# Reading a nanobody interface, one replacement at a time

The starting design is a nanobody that sets all three of its CDR loops against a mostly helical surface of its target, a chromosomal replication initiator DnaA C-terminal domain-containing protein.

Target sequence: MCKADIFNEIIQVVSRETEIAPKVILSGSKEAEVVDARYLLVYFLFKEGFYPSQIASLVGKTKRAVNYMLSNFSSRVRCGKMMGIYRERIGNELGKN

Starting design: QLQLVESGGGLVQAGGSMRLSCAASGTIRKYIMGWHRQAPGKQRELVARIYSEYPVVDDSVKGRFTISRDNTKNTVYLQMNSLKVEDTAVYYCAANSLGSSLDDVSEIEYWGQGTQVTVSS

This is the structural model for those sequences.
């Protein structure tokens, strides 16, 4: 399965579980629910083998910004109850395939 | 090496529409494809990008421009609606592998030769 197919699968699952459209996830929106969905997208892309520079090019951020998001992901899950739920649901859905 | 050839530019009145095409010499599926423009006396700037089925357009053209791709034809399109005089520029097709930014013109791996778009009032 090529990276384009993996990207499509991940963003579709993140979009479905968070109820944030892919267009909005990839936008510059700073709304909390959108930012959470973007963190989930970055996290699962990294978990599925994308390098931070590749993730940066896909989501339109710097490599530094992506690394910051990855390093702070655990803190966001700890502080946001829905983040932990989304992570588990998305992880389970991706694992079924 | 990937070759990119733009077409579809020309003269159009303000408020009009135009569609640009970028034909690639090989498979484009693995690349982030984009359109840049360079207005007279200005720096080249990213207008839109697309990876897989997921387009992103610059805020300055949001709601007016749409980027799309046809992987079977190895072609990327830029549909430009509600054109303004300030959209006058040479438009360039670009392609990067994952890991290189389309926002940084110095990181662009492949450029087309460009097509002129002129919007008259």
């Amino acid at each position: 399965m090529c990276k384009a197919d993996i990207f499509n699968e991940i963003i579709q699952v993140v979009s479905r579980e968070t109820e944030i459209a892919p267009k909005v996830i990839l936008s510059g929106s700073k709304e909390a629910e959108v930012v959470d969905a973007r963190y989930l997208l970055v996290y699962f892309l990294f978990k599925e083998g994308f390098y931070p520079s590749q993730i940066a090019s896909l989501v339109g951020k710097t490599k530094r910004a992506v690394n910051y998001m990855l390093s702070n992901f655990s803190s966001r899950v700890r502080c946001g109850k829905m983040m932990g739920i989304y992570r588990e649901r998305i992880g389970n859905e991706l694992g079924k395939n | 090496q990937l070759q990119l050839v733009e077409s579809g530019g020309g003269l159009v009145q303000a408020g009009g529409s135009m569609r640009l095409s970028c034909a690639a010499s090989g498979t484009i599926r693995k690349y982030i494809m984009g359109w840049h423009r360079q207005a007279p006396g200005k720096q080249r700037e990213l207008v839109a990008r697309i990876y897989s089925e997921y387009p992103v357009v610059d805020d300055s053209v949001k709601g007016r421009f749409t980027i799309s791709r046809d992987n079977t034809k190895n072609t990327v399109y830029l549909q430009m609606n509600s054109l303004k005089v300030e959209d006058t520029a040479v438009y360039y097709c670009a392609a990067n592998s994952l890991g290189s930014s389309l926002d940084d013109v110095s990181e662009i791996e492949y450029w087309g030769q460009g097509t002129q778009v002129t919007v008259s009032s």

All structures and binding changes here come from a computer model's predictions, with nothing measured. Numbering runs sequentially along each chain, without an antibody scheme.

In the binder's CDR1, Arg29 forms a salt bridge with target Asp5, and Ile32 rests against target Ser57. CDR2 contributes Arg49, Tyr51, Val56 and Tyr54, which lies against target Phe7, Asn8, Ile11 and Pro22 and hydrogen-bonds to Asn8 and Gln12. In CDR3, Leu98 nestles among target Lys3, Phe50, Gln54 and Leu58, while Gly99 meets target Ser57.

## Round 1: p.Arg49Gly

With p.Arg49Gly, is predicted binding tightened or loosened? Loosened greatly, by the look of it.

Binder Arg49 hydrogen-bonds to the backbone of target Leu58. Glycine has no side chain to span that distance, which may explain why the model cannot place this variant reliably.

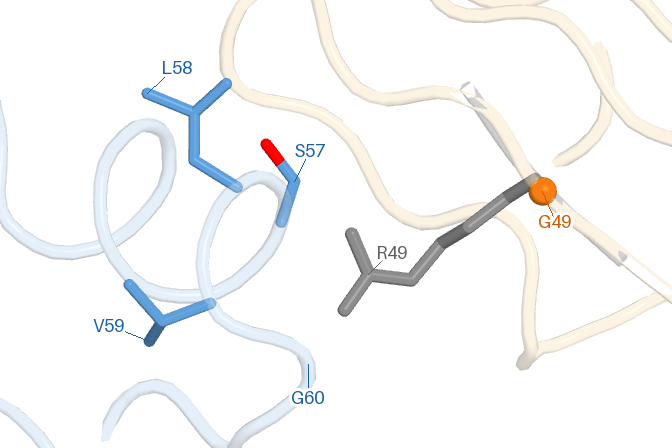
The p.Arg49Gly variant is overlaid on the earlier pose, with the old side chain gray, the new residue orange and target Ser57, Leu58, Val59 and Gly60 blue. Throughout, dashed lines are the polar contacts of just the one model drawn; the text follows the consensus of the predictions, so the two can differ.

## Round 2: p.Val56Tyr

Does p.Val56Tyr undermine what the current lead, still the starting design, does well? Yes, the prediction is that it undermines it severely.

Binder Val56 makes a compact hydrophobic contact with target Leu26. With tyrosine, no dependable arrangement emerges, perhaps because the ring needs too much room.

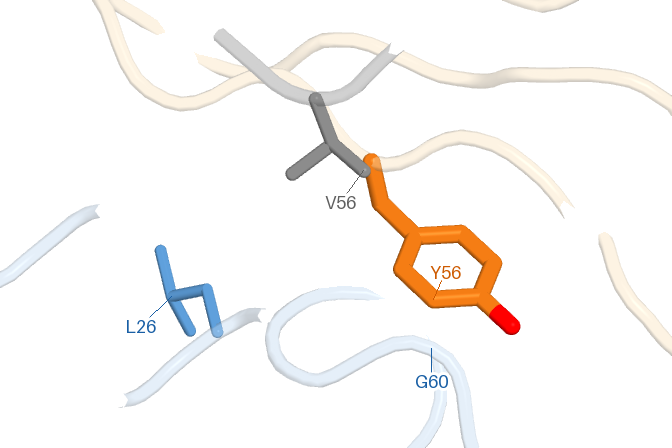
The p.Val56Tyr replacement appears with target Leu26 and Gly60.

## Round 3: p.Ile32Glu

Should the p.Ile32Glu variant bind worse than the current lead? Yes, it is expected to bind far worse.

Binder Ile32 offers target Ser57 a nonpolar surface. Glutamate brings a charge that is probably costly to shield from water, though the variant's placement is too uncertain to confirm this.

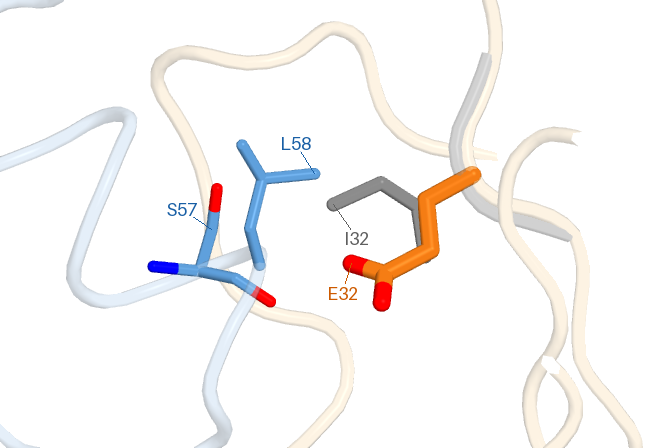
The p.Ile32Glu variant is overlaid on the earlier pose beside target Ser57 and Leu58.

## Round 4: p.Arg49Tyr

Is it true that p.Arg49Tyr strengthens binding? No, predicted binding gets much weaker.

As with glycine, the model finds no convincing pose. Bulk alone apparently cannot substitute for the flexible arginine that donates a hydrogen bond to the backbone of target Leu58.

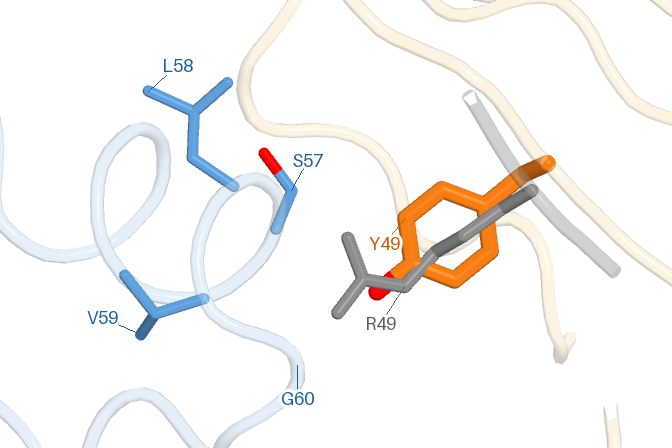
The p.Arg49Tyr replacement appears with target Ser57, Leu58, Val59 and Gly60.

## Round 5: p.Ile32Asn

Does p.Ile32Asn tighten or loosen the modelled grip? It loosens it sharply.

Asparagine trades isoleucine's packing against target Ser57 for a hydrogen bond to that residue's backbone. Taken with glutamate, this suggests that nonpolar contact is worth more here than a polar partner.

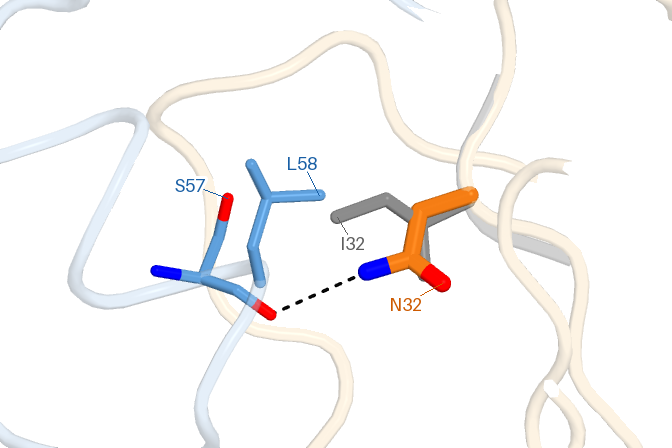
The p.Ile32Asn replacement appears with target Ser57 and Leu58.

## Round 6: p.Lys30Asp

Does p.Lys30Asp undermine the current lead's strengths? No, it builds on them, improving predicted binding.

Binder Lys30, in CDR1, has no consistent partner. Aspartate sits against target Cys2 and hydrogen-bonds to the backbone of Ala4, near the start of a helix. Helix starts expose backbone NH groups and often welcome negative charge, a plausible reason for the gain. This variant becomes the current lead.

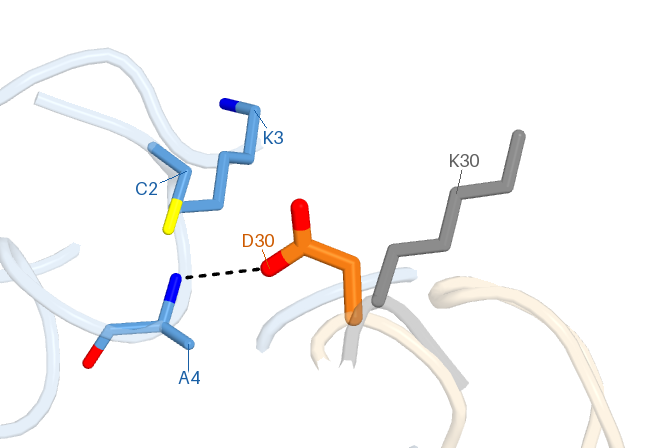
The p.Lys30Asp replacement appears with target Cys2, Lys3 and Ala4.

## Round 7: p.Val56Tyr

With binder Asp30 in place, should p.Val56Tyr bind worse than the current lead? Yes, it is predicted to be far worse.

Tyrosine gives up valine's contact with target Leu26 and finds no lasting substitute. Binder Arg49 also loses its hydrogen bond to target Leu58, so the larger ring seems to disturb other contacts too.

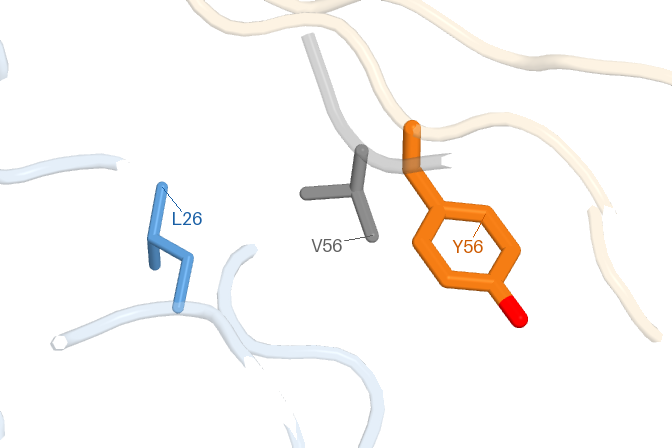
The p.Val56Tyr replacement appears with target Leu26.

## Round 8: p.Tyr51Lys

True or false: does p.Tyr51Lys strengthen binding? False; computed binding falls steeply.

Binder Tyr51 lies against target Ala4, Phe7 and Leu58 and hydrogen-bonds to Ala4's backbone. Lysine leaves the pose unresolved, and its charged tip probably suits this hydrophobic patch poorly.

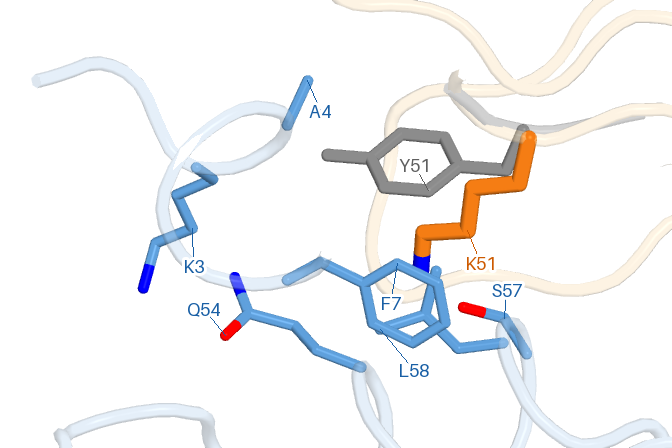
The p.Tyr51Lys variant is overlaid on the earlier pose near target Lys3, Ala4, Phe7 and Leu58.

## Round 9: p.Ser100Pro

With p.Ser100Pro, is predicted binding tightened or loosened? Tightened, by the look of it.

Both serine and proline only graze target Ser57, so contacts do not explain the gain. Proline restricts backbone motion and may steady CDR3. It joins Asp30 in the current lead.

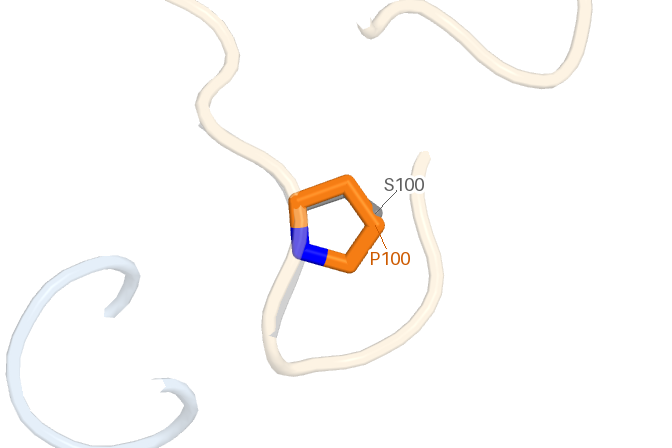
The p.Ser100Pro replacement appears with no target residue near enough to draw.

## Round 10: p.Tyr51Gly

Does p.Tyr51Gly undermine what the current lead does well? Yes, modelled binding suffers heavily.

Glycine removes the ring that covers target Ala4, Phe7 and Leu58, along with its hydrogen bond. No trustworthy pose remains, suggesting that this side chain anchors the interface.

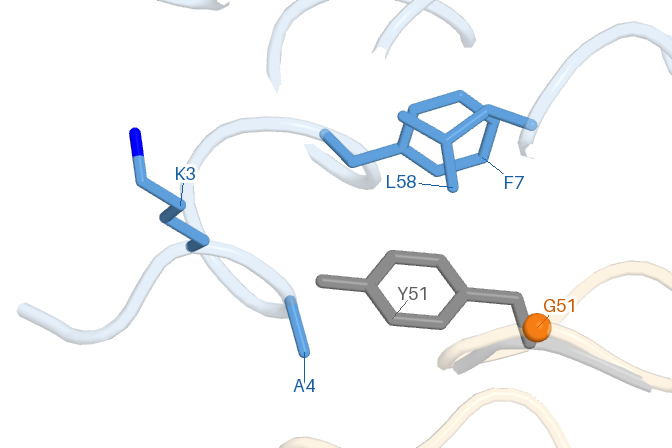
The p.Tyr51Gly variant is overlaid on the earlier pose beside target Lys3, Ala4, Phe7 and Leu58.

## Round 11: p.Gly99Asn

In deciding what to keep, should we expect p.Gly99Asn to bind worse than the current lead? Yes, much worse, the model predicts.

Binder Gly99's backbone hydrogen bond to target Ser57 disappears, and asparagine holds no regular contact. Binder Arg29 and Leu98 also part from target Cys2 and Phe50, respectively. New contacts, including binder Ile32 against target Leu58 and a hydrogen bond from binder Leu98's backbone to target Gln54, apparently cannot compensate.

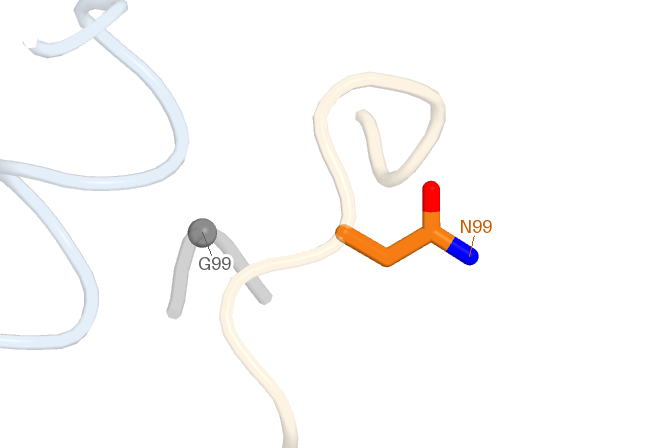
The p.Gly99Asn replacement appears with the old binder overlaid on the new pose and no target residue near enough to draw.

## Round 12: p.Leu102Phe

Is it true that p.Leu102Phe strengthens binding? Yes, predicted binding improves.

Neither side chain consistently touches the target, leaving the gain unexplained by contacts. Phenylalanine might support the shape of CDR3. The current lead now carries Asp30, Pro100 and Phe102.

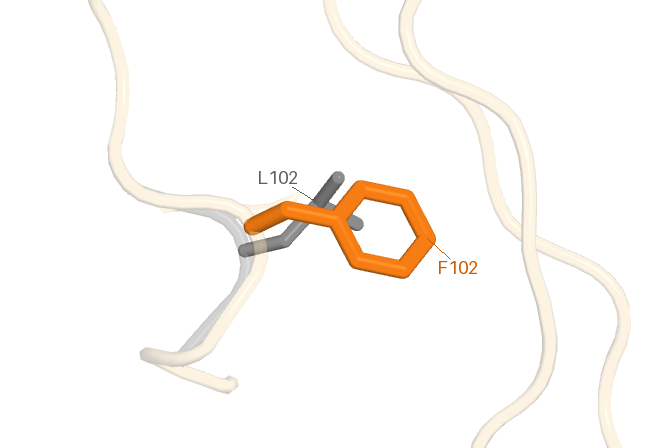
The p.Leu102Phe replacement appears with no target residue within drawing range.

## Round 13: p.Asp30Tyr

Does p.Asp30Tyr tighten or loosen computed binding? It loosens it drastically.

Binder Asp30 engages target Cys2 and the backbone of Ala4, whereas tyrosine leaves the binder's placement in doubt. Since lysine also trails aspartate, a short, negatively charged hydrogen-bond acceptor seems to suit this spot.

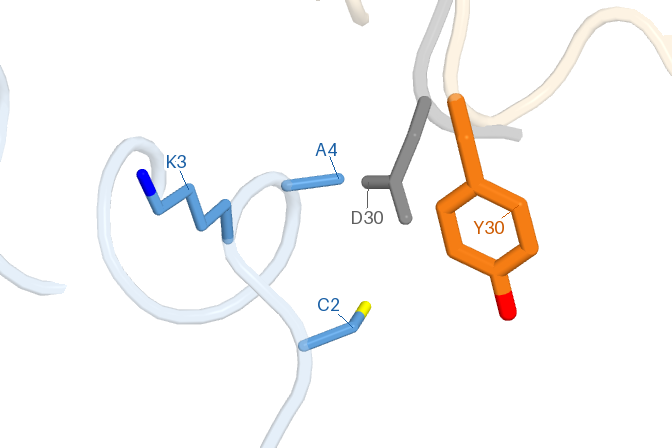
The p.Asp30Tyr replacement appears with target Cys2, Lys3 and Ala4.

## Round 14: p.Tyr51Phe

Does p.Tyr51Phe undermine the current lead? No, it is predicted to keep pace.

Phenylalanine loses the hydrogen bond to target Ala4 but still covers Ala4, Phe7 and Leu58, and also meets Lys3. The hydroxyl therefore looks dispensable. Without a clear gain, the current lead keeps Tyr51.

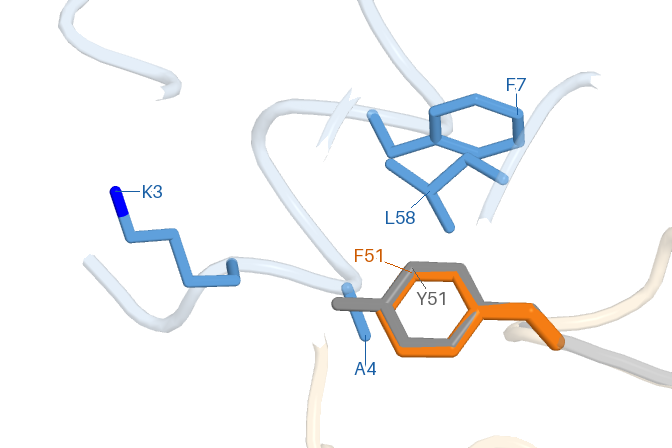
The p.Tyr51Phe replacement appears with target Lys3, Ala4, Phe7 and Leu58.

## Round 15: p.Gly99Ser

Should the p.Gly99Ser variant bind worse than the current lead? Yes, its expected binding is far weaker.

Serine merely brushes target Ser53, Gln54 and Ser57, without glycine's backbone hydrogen bond to Ser57. Together with asparagine, this suggests that the loop needs glycine's small size or unusual backbone freedom.

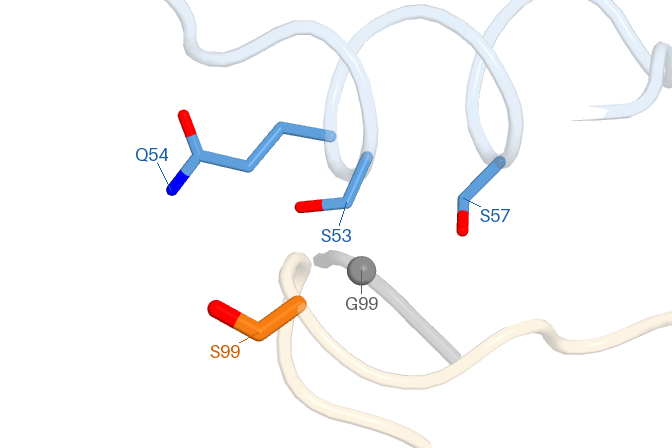
The p.Gly99Ser replacement appears with target Ser53, Gln54 and Ser57.

## Round 16: p.Tyr51His

True or false: does p.Tyr51His strengthen binding? False; modelled binding becomes much weaker.

Histidine still touches target Ala4, Phe7 and Leu58, and binder Tyr54 gains contact with target Leu26. The hydrogen bond to Ala4 goes, but phenylalanine manages without it, so histidine's smaller, more polar ring is the likelier cause.

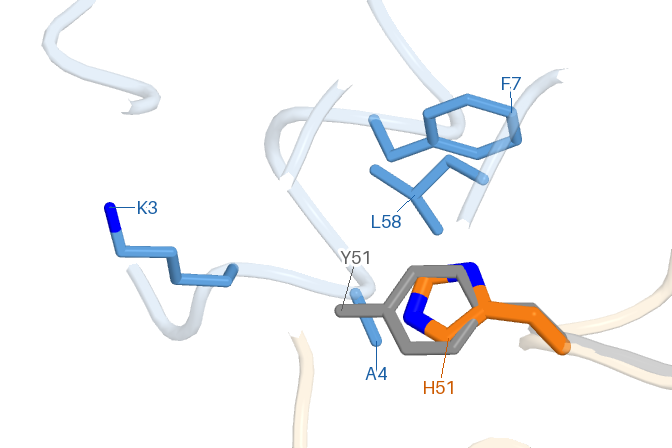
The p.Tyr51His replacement appears with target Lys3, Ala4, Phe7 and Leu58.

## Round 17: p.Tyr51Trp

With p.Tyr51Trp, is predicted binding tightened or loosened? Loosened, seemingly by a wide margin.

Tryptophan meets the same target residues as phenylalanine and likewise lacks tyrosine's hydrogen bond. Elsewhere, target Leu26 exchanges binder Val56 for Tyr54, and binder Ile32 reaches target Leu58. The larger ring may push the binder into a less favorable position.

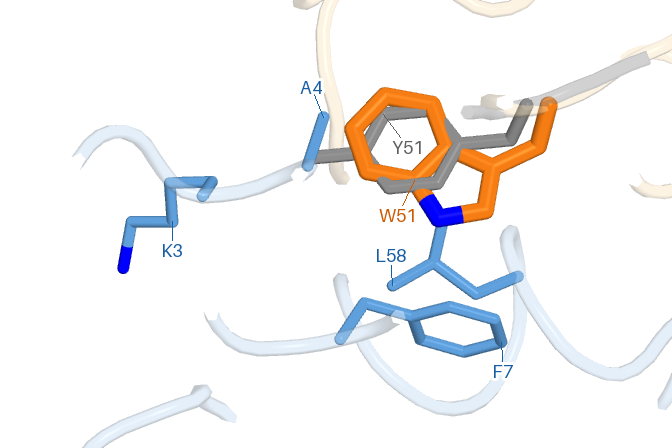
The p.Tyr51Trp replacement appears with target Lys3, Ala4, Phe7 and Leu58.

## What this target wants from a binder

The best design in the series is p.Lys30Asp + p.Ser100Pro + p.Leu102Phe, which has a confidently modelled interface and is predicted to bind far better than the start.

Final design: QLQLVESGGGLVQAGGSMRLSCAASGTIRDYIMGWHRQAPGKQRELVARIYSEYPVVDDSVKGRFTISRDNTKNTVYLQMNSLKVEDTAVYYCAANSLGPSFDDVSEIEYWGQGTQVTVSS

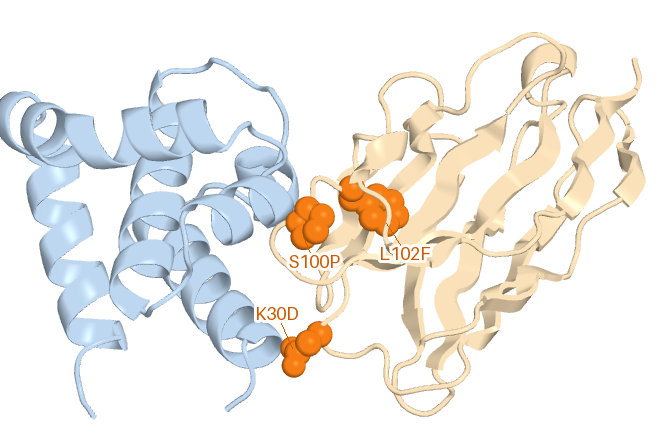
The final complex shows the target in pale blue and the binder in pale orange, with side chains that differ from the start as orange spheres.

The predictions favor tyrosine or phenylalanine at binder position 51, over target Ala4, Phe7 and Leu58. Around that ring, they favor binder Asp30 and Arg49 for hydrogen bonds to the target's backbone, nonpolar Ile32 and compact Val56 for packing, and Gly99 for a close approach to target Ser57. Binder Pro100 and Phe102 also help, perhaps indirectly. Binder Arg29, Tyr54 and Leu98 supply a salt bridge and broad packing, though no round tests them.

The predictions argue against glycine or tyrosine at binder position 49, polar residues at 32, bulky rings at 30 or 56, and a side chain at 99. At position 51, they disfavor losing the ring or exchanging it for a larger or more polar one.